Mutating a minibinder against an Arthrobacter STAS/SEC14 domain protein

The starting design is an 85-residue minibinder that lays its beta sheet and loops against a STAS/SEC14 domain-containing protein from Arthrobacter. Every structure and binding outcome here is computed, and none is measured.

Target: MPQWEKSIAGERIHPSILEAPVEQRAPARTSCRACPGHGHAPGWRGRCTASYCIEARHGLLLHWWAPSSFLTAPTILSSLEAYRALSDGYALPVVIHLQEPRGISPAGRAAMLEATQNSRVALVGNGPVDRVLTAFSEGGLSDTRYFESVVHAELWARGAGVLS

Starting binder: MRFRIEEGENYLILHDEDTGTIYALRRFEEDGDTYFTVASTSSFSQVKIRIDSKGKITITIDDEDDVELLLMAIIMLILYLKLQQ

Folding the sequences together gives this model.
């Protein structure tokens, strides 16, 4: 179903849209390539596109890139706008599941370096290629770190390990 | 020059033990063509390699002045293909 048709107009989507019955909100043939095997329950707060799925939890954004994606500036900028729409004016931390990207365009890499939306950016990869492909991001304007453990990434993103 | 190698079906990692630089190559297929992306922990640039169905190789690099990354991408492609034999 339509969850954020008005998000591009700068207005927040009214919470009542999130209360629609689950059976009637799901498109008949929609599959979430970014989050395979998961449906979106009523009251789910997030944005799902062909390129990514972003979910707002209490004080944290969770972001999955579609597996094996080539990341471009338009898709990265779209995700940054989704963060703003879902963050209610706060600089929320984000955990980003890379899911073996094929590469990141030059303009996409620049967009990642210039992003300042999030208080912490935890990149979750599953091997050394993901780490090398995203190593440039540690030189950006956001506090960005790479993890292979989802648990450690979420703990760090929420502020664990901030000891002077 | 000493390199430690890690290889999988669709990737190659070279760890330059003298500098600490890590190079990664990832293979993928699209529309019948084979592509490789090559990246380095020491460079902002990335290299894209395309091998079409007729075997023509096209190499594109973000920063043409990054000769080291370009040369490493060619070396990694050759090494990856040899190791897959």
């Amino acid at each position: 179903m339509p969850q954020w048709e008005k998000s591009i107009a700068g207005e927040r989507i009214h919470p009542s849209i999130l209360e629609a019955p689950v059976e009637q909100r799901a498109p008949a043939r929609t599959s979430c390539r970014a989050c395979p095997g998961h449906g979106h329950a009523p009251g789910w707060r997030g944005r799902c596109t062909a390129s990514y799925c972003i979910e707002a939890r209490h004080g944290l954004l969770l972001h999955w890139w579609a597996p094996s994606s080539f990341l471009t500036a338009p898709t990265i900028l779209s995700s940054l706008e989704a963060y703003r729409a879902l963050s209610d004016g706060y600089a929320l931390p984000v955990v980003i599941h890379l899911q073996e990207p094929r590469g990141i365009s030059p303009a996409g890499r620049a967009a990642m370096l210039e992003a300042t939306q999030n208080s912490r950016v935890a990149l979750v990869g599953n091997g050394p290629v993901d780490r090398v492909l995203t190593a440039f991001s540690e030189g950006g304007l956001s506090d960005t770190r790479y993890f292979e453990s989802v648990v450690h990434a979420e703990l760090w993103a929420r502020g664990a390990g901030v000891l002077s | 020059m000493r390199f430690r190698i890690e290889e999988g079906e669709n990737y190659l990692i070279l760890h330059d033990e003298d500098t600490g630089t890590i190079y990664a190559l990832r293979r993928f297929e699209e529309d019948g063509d084979t592509y490789f992306t090559v990246a380095s922990t020491s460079s902002f640039s990335q290299v894209k390699i395309r091998i079409d169905s007729k075997g023509k190789i096209t190499i594109t690099i973000d920063d043409e002045d990054d000769v080291e990354l370009l040369l490493m991408a060619i070396i990694m492609l050759i090494l990856y293909l040899k190791l897959q034999q």

The binder's sheet covers a largely hydrophobic target helix bearing Val129, Val132 and Leu133, and reaches the neighboring target loop around Arg102. Binder loop residues Phe44, Gln46 and Asp62 gather around Arg109 on another target helix. Each trial alters the binder and is compared with the working design, initially this one.

Problem. Trial 1 makes Thr37→Gln + Phe44→Leu + Asp62→Ser. Thr37 hydrogen-bonds to the target's Arg102 backbone, Phe44 touches target Arg109, Leu113 and Phe136, and Asp62 forms a salt bridge with that Arg109. What happens?

Solution. The calculation strongly disfavors the variant and cannot place it reliably. Losing an aromatic ring and a charge near target Arg109 could contribute, but no mutation can be singled out.

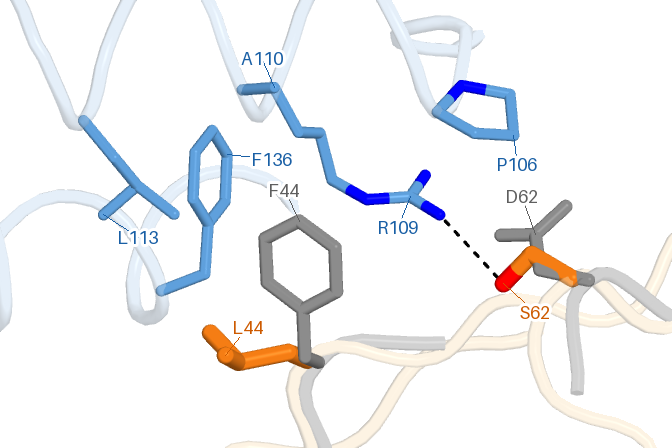
Phe44→Leu and Asp62→Ser near target Pro106, Arg109 and Phe136, with old side chains gray, new ones orange and target residues blue. Here and below, any dashes link polar atoms that lie close in one sampled model; the description keeps to bonds found in a majority of the models.

Problem. Trial 2 makes Ile22→Leu + Gln46→Ser + Asp62→Asn. Ile22 touches target Val132, Gln46 hydrogen-bonds to target Arg109 and the Leu133 backbone, and Asp62 pairs with Arg109. How does the complex respond?

Solution. The modelled interface deteriorates sharply, and the binder shifts. Leu22 retains its contact, but Ser46 loses steady contact and neutral Asn62 keeps only target Pro106. Releasing target Arg109 is the likely cost.

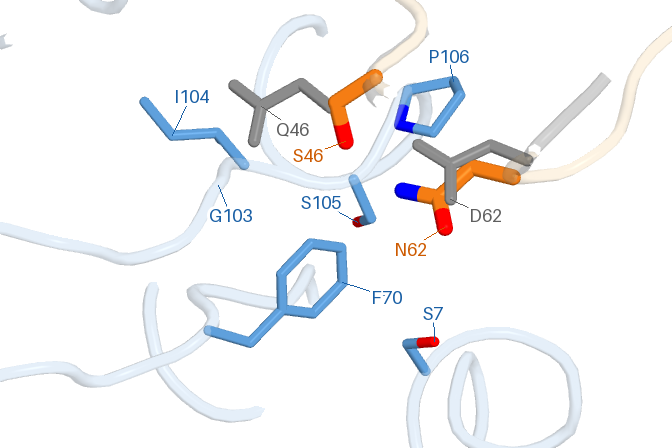
Gln46→Ser and Asp62→Asn near target Phe70, Ile104 and Pro106, with the old binder overlaid on the new pose.

Problem. Trial 3 makes Glu6→Gln + Arg26→Met. Glu6 grazes target Pro128. Arg26 lies against target Glu100 and Val129, hydrogen-bonds to the Pro101 backbone and forms a salt bridge with Asp130. What follows?

Solution. A weaker binder is expected. Gln6 remains peripheral, while Met26 touches target Arg102 and Val129 without arginine's polar bonds, probably the main loss. Binder Glu30 also loses its salt bridge to target Arg102.

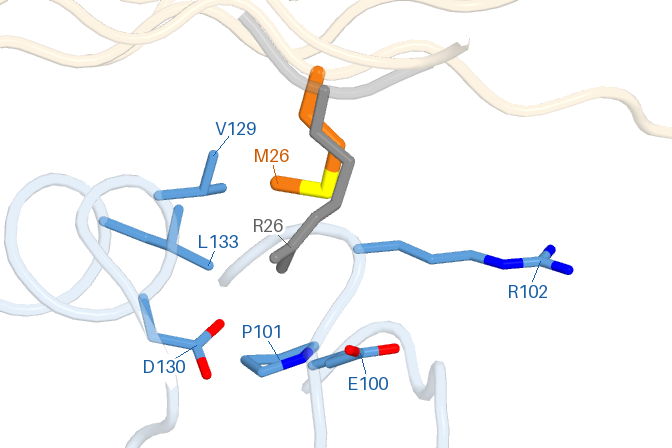
Arg26→Met among target Glu100, Pro101, Arg102, Val129 and Asp130.

Problem. Trial 4 makes Glu30→Asp + Gln46→Trp. Glu30 pairs with target Arg102, and Gln46 bonds to target Arg109 and Leu133. What is the effect?

Solution. The pair is predicted to destabilize the complex. Asp30 preserves the salt bridge. Trp46 rests against target Phe70 and Arg109 but makes neither hydrogen bond, suggesting that bulk does not replace them.

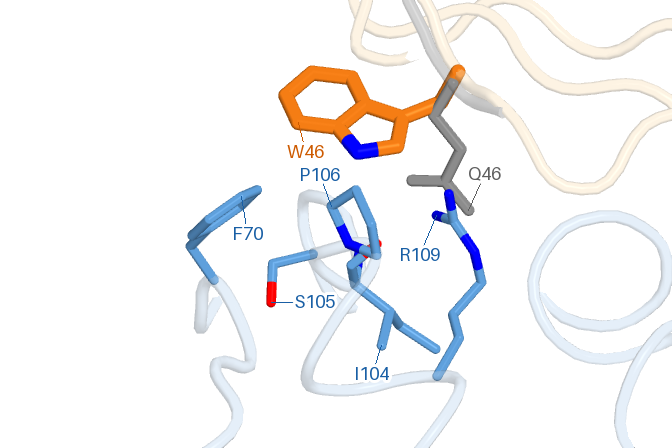
Gln46→Trp near target Phe70 and Arg109, with the old binder overlaid on the new pose.

Problem. Trial 5 makes Ile22→Leu + Arg26→Ala + Ala39→Val. These strand residues meet target Val132, Asp130 and Leu133, respectively. How does the variant fare?

Solution. It is heavily disfavored by the calculation, with no dependable binding position. Alanine cannot supply Arg26's polar bonds, and valine may crowd the target helix.

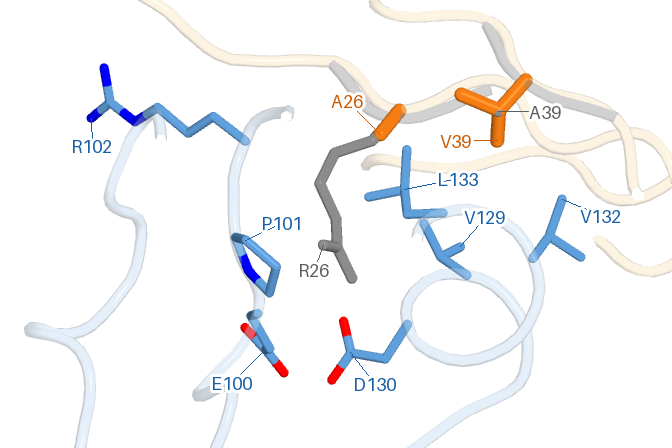
Arg26→Ala and Ala39→Val overlaid on the earlier pose, near target Asp130 and Leu133.

Problem. Trial 6 makes Ala24→Ile + Thr37→Ala. Ala24 sits against target Val129 and Val132, and Thr37 bonds to the target's Arg102 backbone. What results?

Solution. A much weaker binder is expected, and its placement is uncertain. Isoleucine may be too large for the space, while alanine lacks threonine's hydroxyl. Either could be responsible.

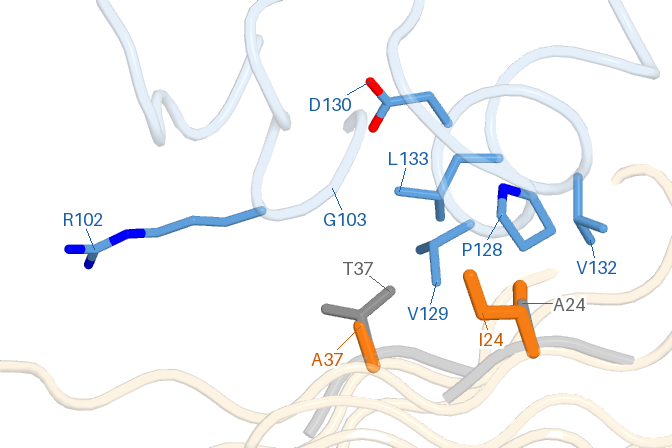
Ala24→Ile and Thr37→Ala overlaid on the earlier pose, near target Arg102, Val129 and Val132.

Problem. Trial 7 makes Phe28→Tyr + Ala39→Val + Gln46→Ile. The original residues touch target Arg102, Leu133 and Arg109, respectively. Which way does the interface move?

Solution. The modelled interface deteriorates greatly. Tyr28 and Val39 keep their partners, but Ile46 meets target Ile104 and Arg109 without hydrogen bonds, and binder Thr41 leaves target Ala135. Lost bonds and crowding at position 39 may both matter.

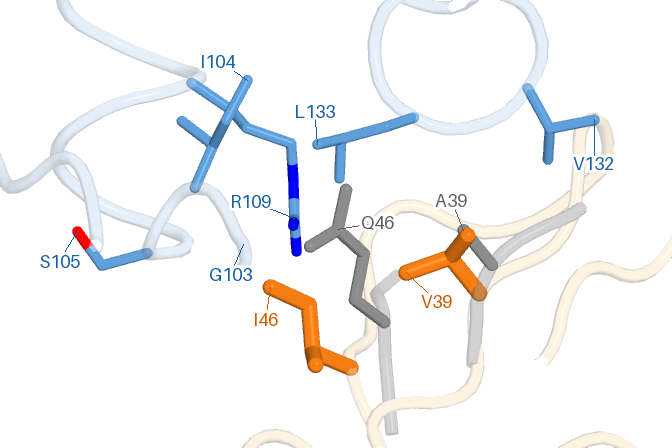
Gln46→Ile and Ala39→Val near target Ile104, Arg109 and Leu133.

Problem. Trial 8 makes Gln46→Tyr + Lys54→Asp. Gln46 links target Arg109 and Leu133, while Lys54 has no lasting target contact. What is the outcome?

Solution. The modelled interface improves, and this becomes the working design. Tyr46 nestles against target Gly103, Ile104, Arg109 and Leu133, giving up the Arg109 hydrogen bond but keeping the one to Leu133's backbone. Broader packing with a retained bond probably explains the gain, though Asp54, still away from the target, is not tested separately.

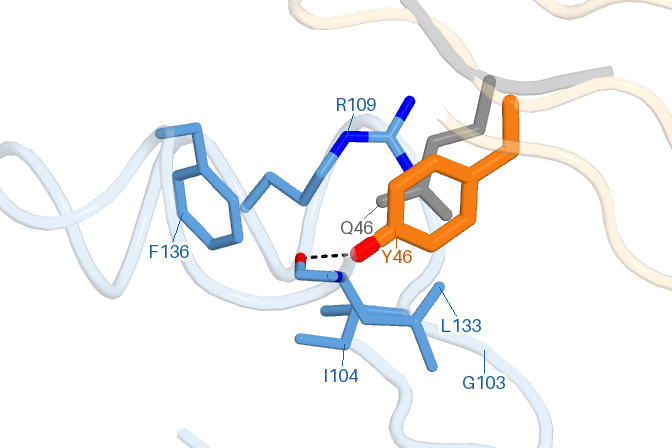
Gln46→Tyr among target Gly103, Ile104, Arg109 and Leu133.

Problem. Trial 9 makes Phe28→Arg + Phe44→Met. Phe28 leans on target Arg102. Phe44 now touches target Phe136 and bonds through its backbone to target Arg109. What happens?

Solution. The mutations are predicted to destabilize the complex severely. Met44 keeps both interactions and adds target Leu113, although binder Lys48 loses target Phe70. Arg28 still meets target Arg102, so like-charge repulsion is a plausible contributor.

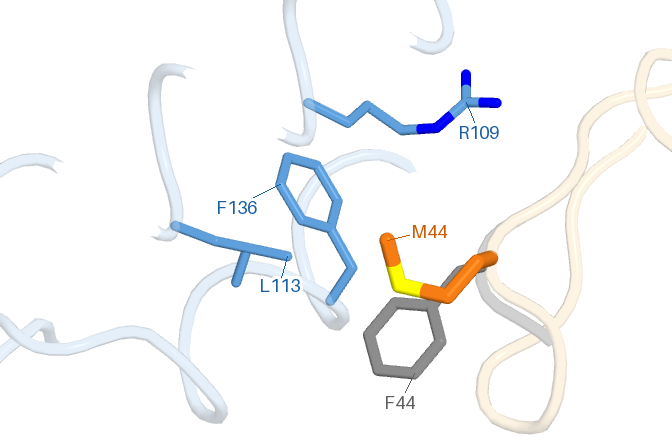
Phe44→Met beside target Arg109, Leu113 and Phe136.

Problem. Trial 10 makes Glu17→Leu + Lys48→Tyr + Asp62→Glu. Glu17 is off the interface, Lys48 touches target Phe70, and Asp62 meets target Pro106 and pairs with Arg109. How does this compare?

Solution. A stronger binder is expected, and all three mutations join the working design. The partners are unchanged, so the contacts do not explain the gain. Tyr48 may suit the aromatic neighbor, or the longer Glu62 may reach its arginine more comfortably.

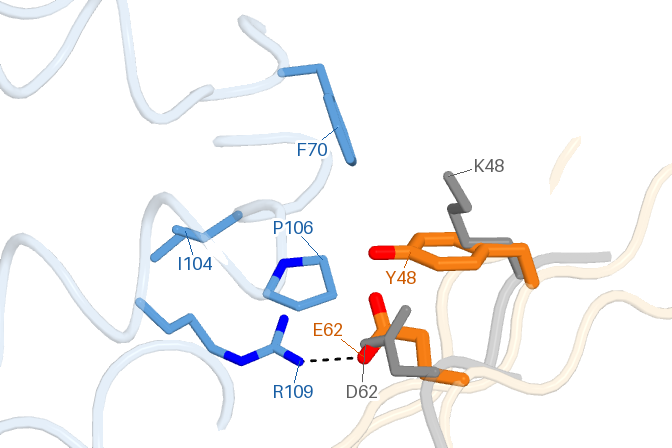
Asp62→Glu and Lys48→Tyr near target Phe70, Pro106 and Arg109.

Problem. Trial 11 makes Phe28→Lys + Ala39→Val, at positions touching target Arg102 and Leu133, respectively. What follows?

Solution. The calculation strongly disfavors the pair and finds no trustworthy arrangement. Lysine may repel target Arg102. Every variant carrying Val39 fares very poorly, hinting at limited room, though it always has company.

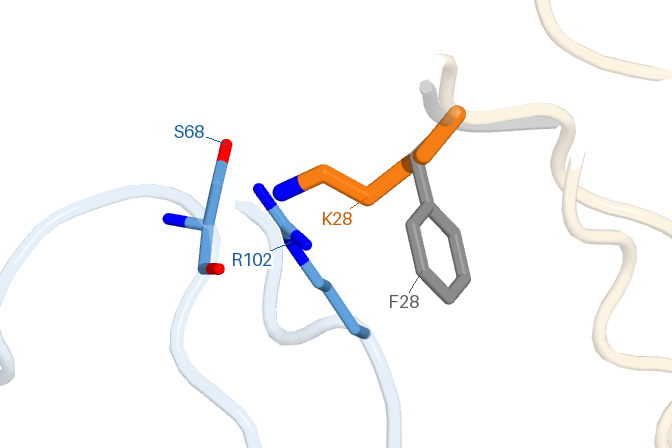
Phe28→Lys overlaid on the earlier pose, near target Ser68 and Arg102.

Problem. Trial 12 makes Tyr11→Glu + Phe28→Tyr. Tyr11 touches target Val129, and Phe28 touches target Arg102. What is the effect?

Solution. The modelled interface is about as good as before, and the working design stays. The binder shifts, but both contacts persist and Tyr28 also reaches target Ile17. Tyrosine appears tolerable here, which points toward the other mutations in trial 7.

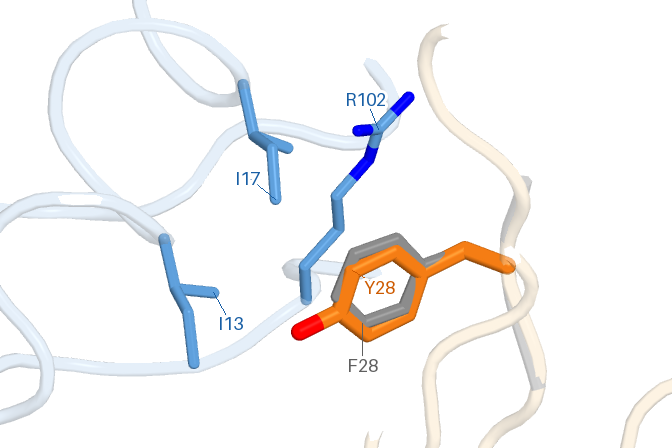
Phe28→Tyr near target Ile17 and Arg102, with the old binder overlaid on the new pose.

Problem. Trial 13 makes Phe28→Asp + Phe44→Trp. Phe28 lies against target Arg102, and Phe44 against target Phe136. How does the complex respond?

Solution. The modelled interface deteriorates. Asp28 touches target Arg102 without forming a salt bridge. Trp44 keeps its backbone bond but trades target Phe136 for Pro106 and Arg109. Position 28 may need a ring more than a complementary charge, though Trp44 could also be responsible.

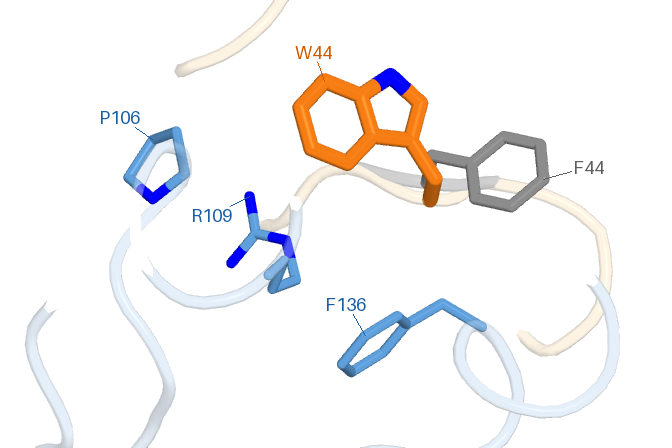
Phe44→Trp near target Pro106, Arg109 and Phe136, with the old binder overlaid on the new pose.

Problem. Trial 14 makes Ala24→Tyr + Arg26→Ile. Ala24 faces target Val129 and Val132, while Arg26 bonds to target Pro101 and Asp130. What results?

Solution. Severe destabilization is predicted, with no reliable docking. The likely causes echo earlier trials: excess bulk at position 24 and lost polar bonds at 26.

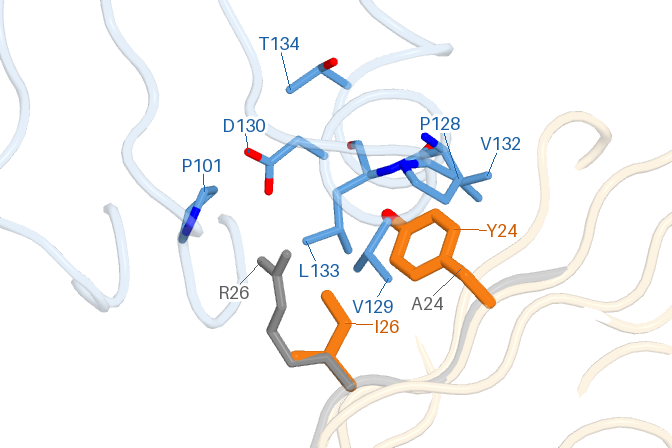
Arg26→Ile and Ala24→Tyr overlaid on the earlier pose, near target Val129, Asp130 and Val132.

Problem. Trial 15 makes Glu29→Lys + Glu62→Tyr. Glu29 only brushes target Arg102, while Glu62 touches target Pro106 and pairs with Arg109. How does the variant fare?

Solution. It is disfavored by the calculation. Lys29 makes no lasting contact, and Tyr62 keeps only target Pro106. The binder shifts, gaining contacts such as target Ser68 while Ala39, Thr41 and Phe44 lose contacts along the hydrophobic helix. The missing salt bridge probably contributes.

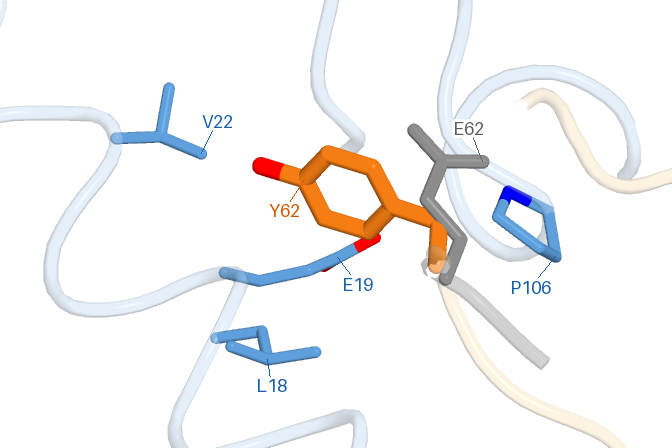
Glu62→Tyr near target Leu18, Glu19, Val22 and Pro106, with the old binder overlaid on the new pose.

Problem. Trial 16 makes Ile22→Leu + Tyr48→Asn. These residues touch target Val132 and Phe70, respectively. What is the outcome?

Solution. Predicted binding is essentially unchanged, and neither mutation is kept. Leu22 holds its contact, while Asn48 lets go of the target. The contact with target Phe70 therefore seems dispensable, casting doubt on Tyr48 as the source of trial 10's gain.

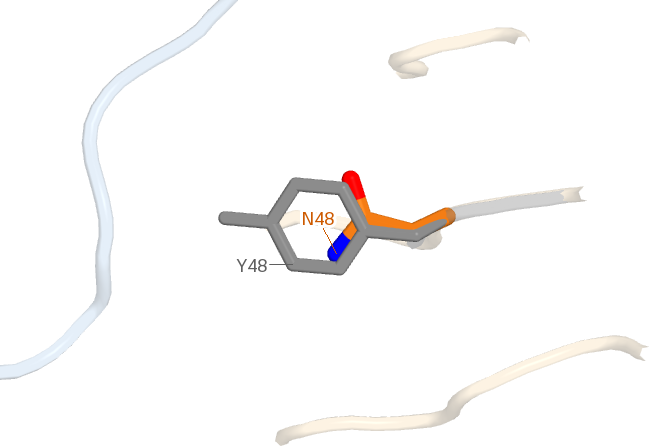
Tyr48→Asn, with the old binder overlaid on the new pose and no target residue near enough to draw.

Problem. Trial 17 makes Tyr11→Lys + Leu25→Val. Tyr11 rests against target Val129, which Leu25 only skims. What happens?

Solution. The calculation has no clear preference, so the working design stays. Both contacts remain as they were. Since glutamate is also tolerated, position 11 seems to need neither a ring nor a particular charge.

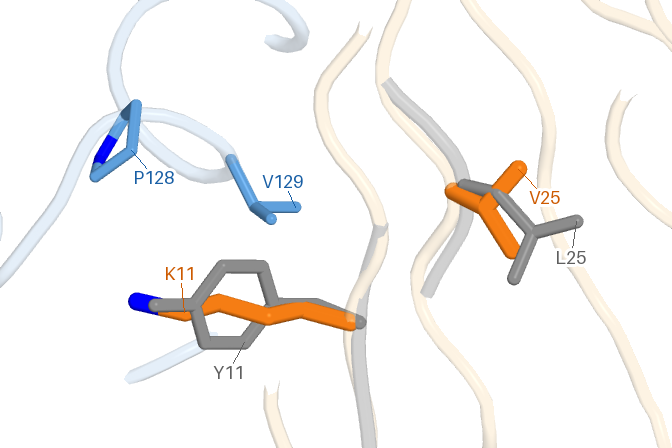
Tyr11→Lys and Leu25→Val near target Pro128 and Val129, with the old binder overlaid on the new pose.

The best design overall comes from trial 10 and carries Glu17→Leu + Gln46→Tyr + Lys48→Tyr + Lys54→Asp + Asp62→Glu. Its interface is confidently modelled, and it is expected to be a much stronger binder than the start.

Final binder: MRFRIEEGENYLILHDLDTGTIYALRRFEEDGDTYFTVASTSSFSYVYIRIDSDGKITITIEDEDDVELLLMAIIMLILYLKLQQ

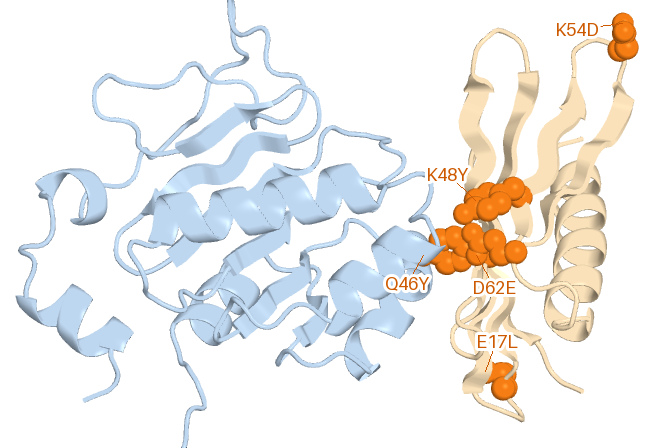
The final complex, with the target pale blue, the binder pale orange and the changed side chains as orange spheres.

Since mutations always come in groups, the lessons for individual positions are inferences. The predictions favor a binder with Arg26 bonding to target Asp130 and the Pro101 backbone, an acid at 62 facing target Arg109, and Tyr46 combining broad packing with a hydrogen bond to the target's Leu133 backbone. They also favor small residues at binder positions 24 and 39 against the hydrophobic helix, an aromatic ring at 28 and Thr37 beside target Arg102, and Phe44 against target Phe136. Binder positions 11, 22 and 48 appear more forgiving. They disfavor enlarging the two alanines, placing a charge at 28, especially a positive one, and giving up the polar bonds at 26, 46 or 62.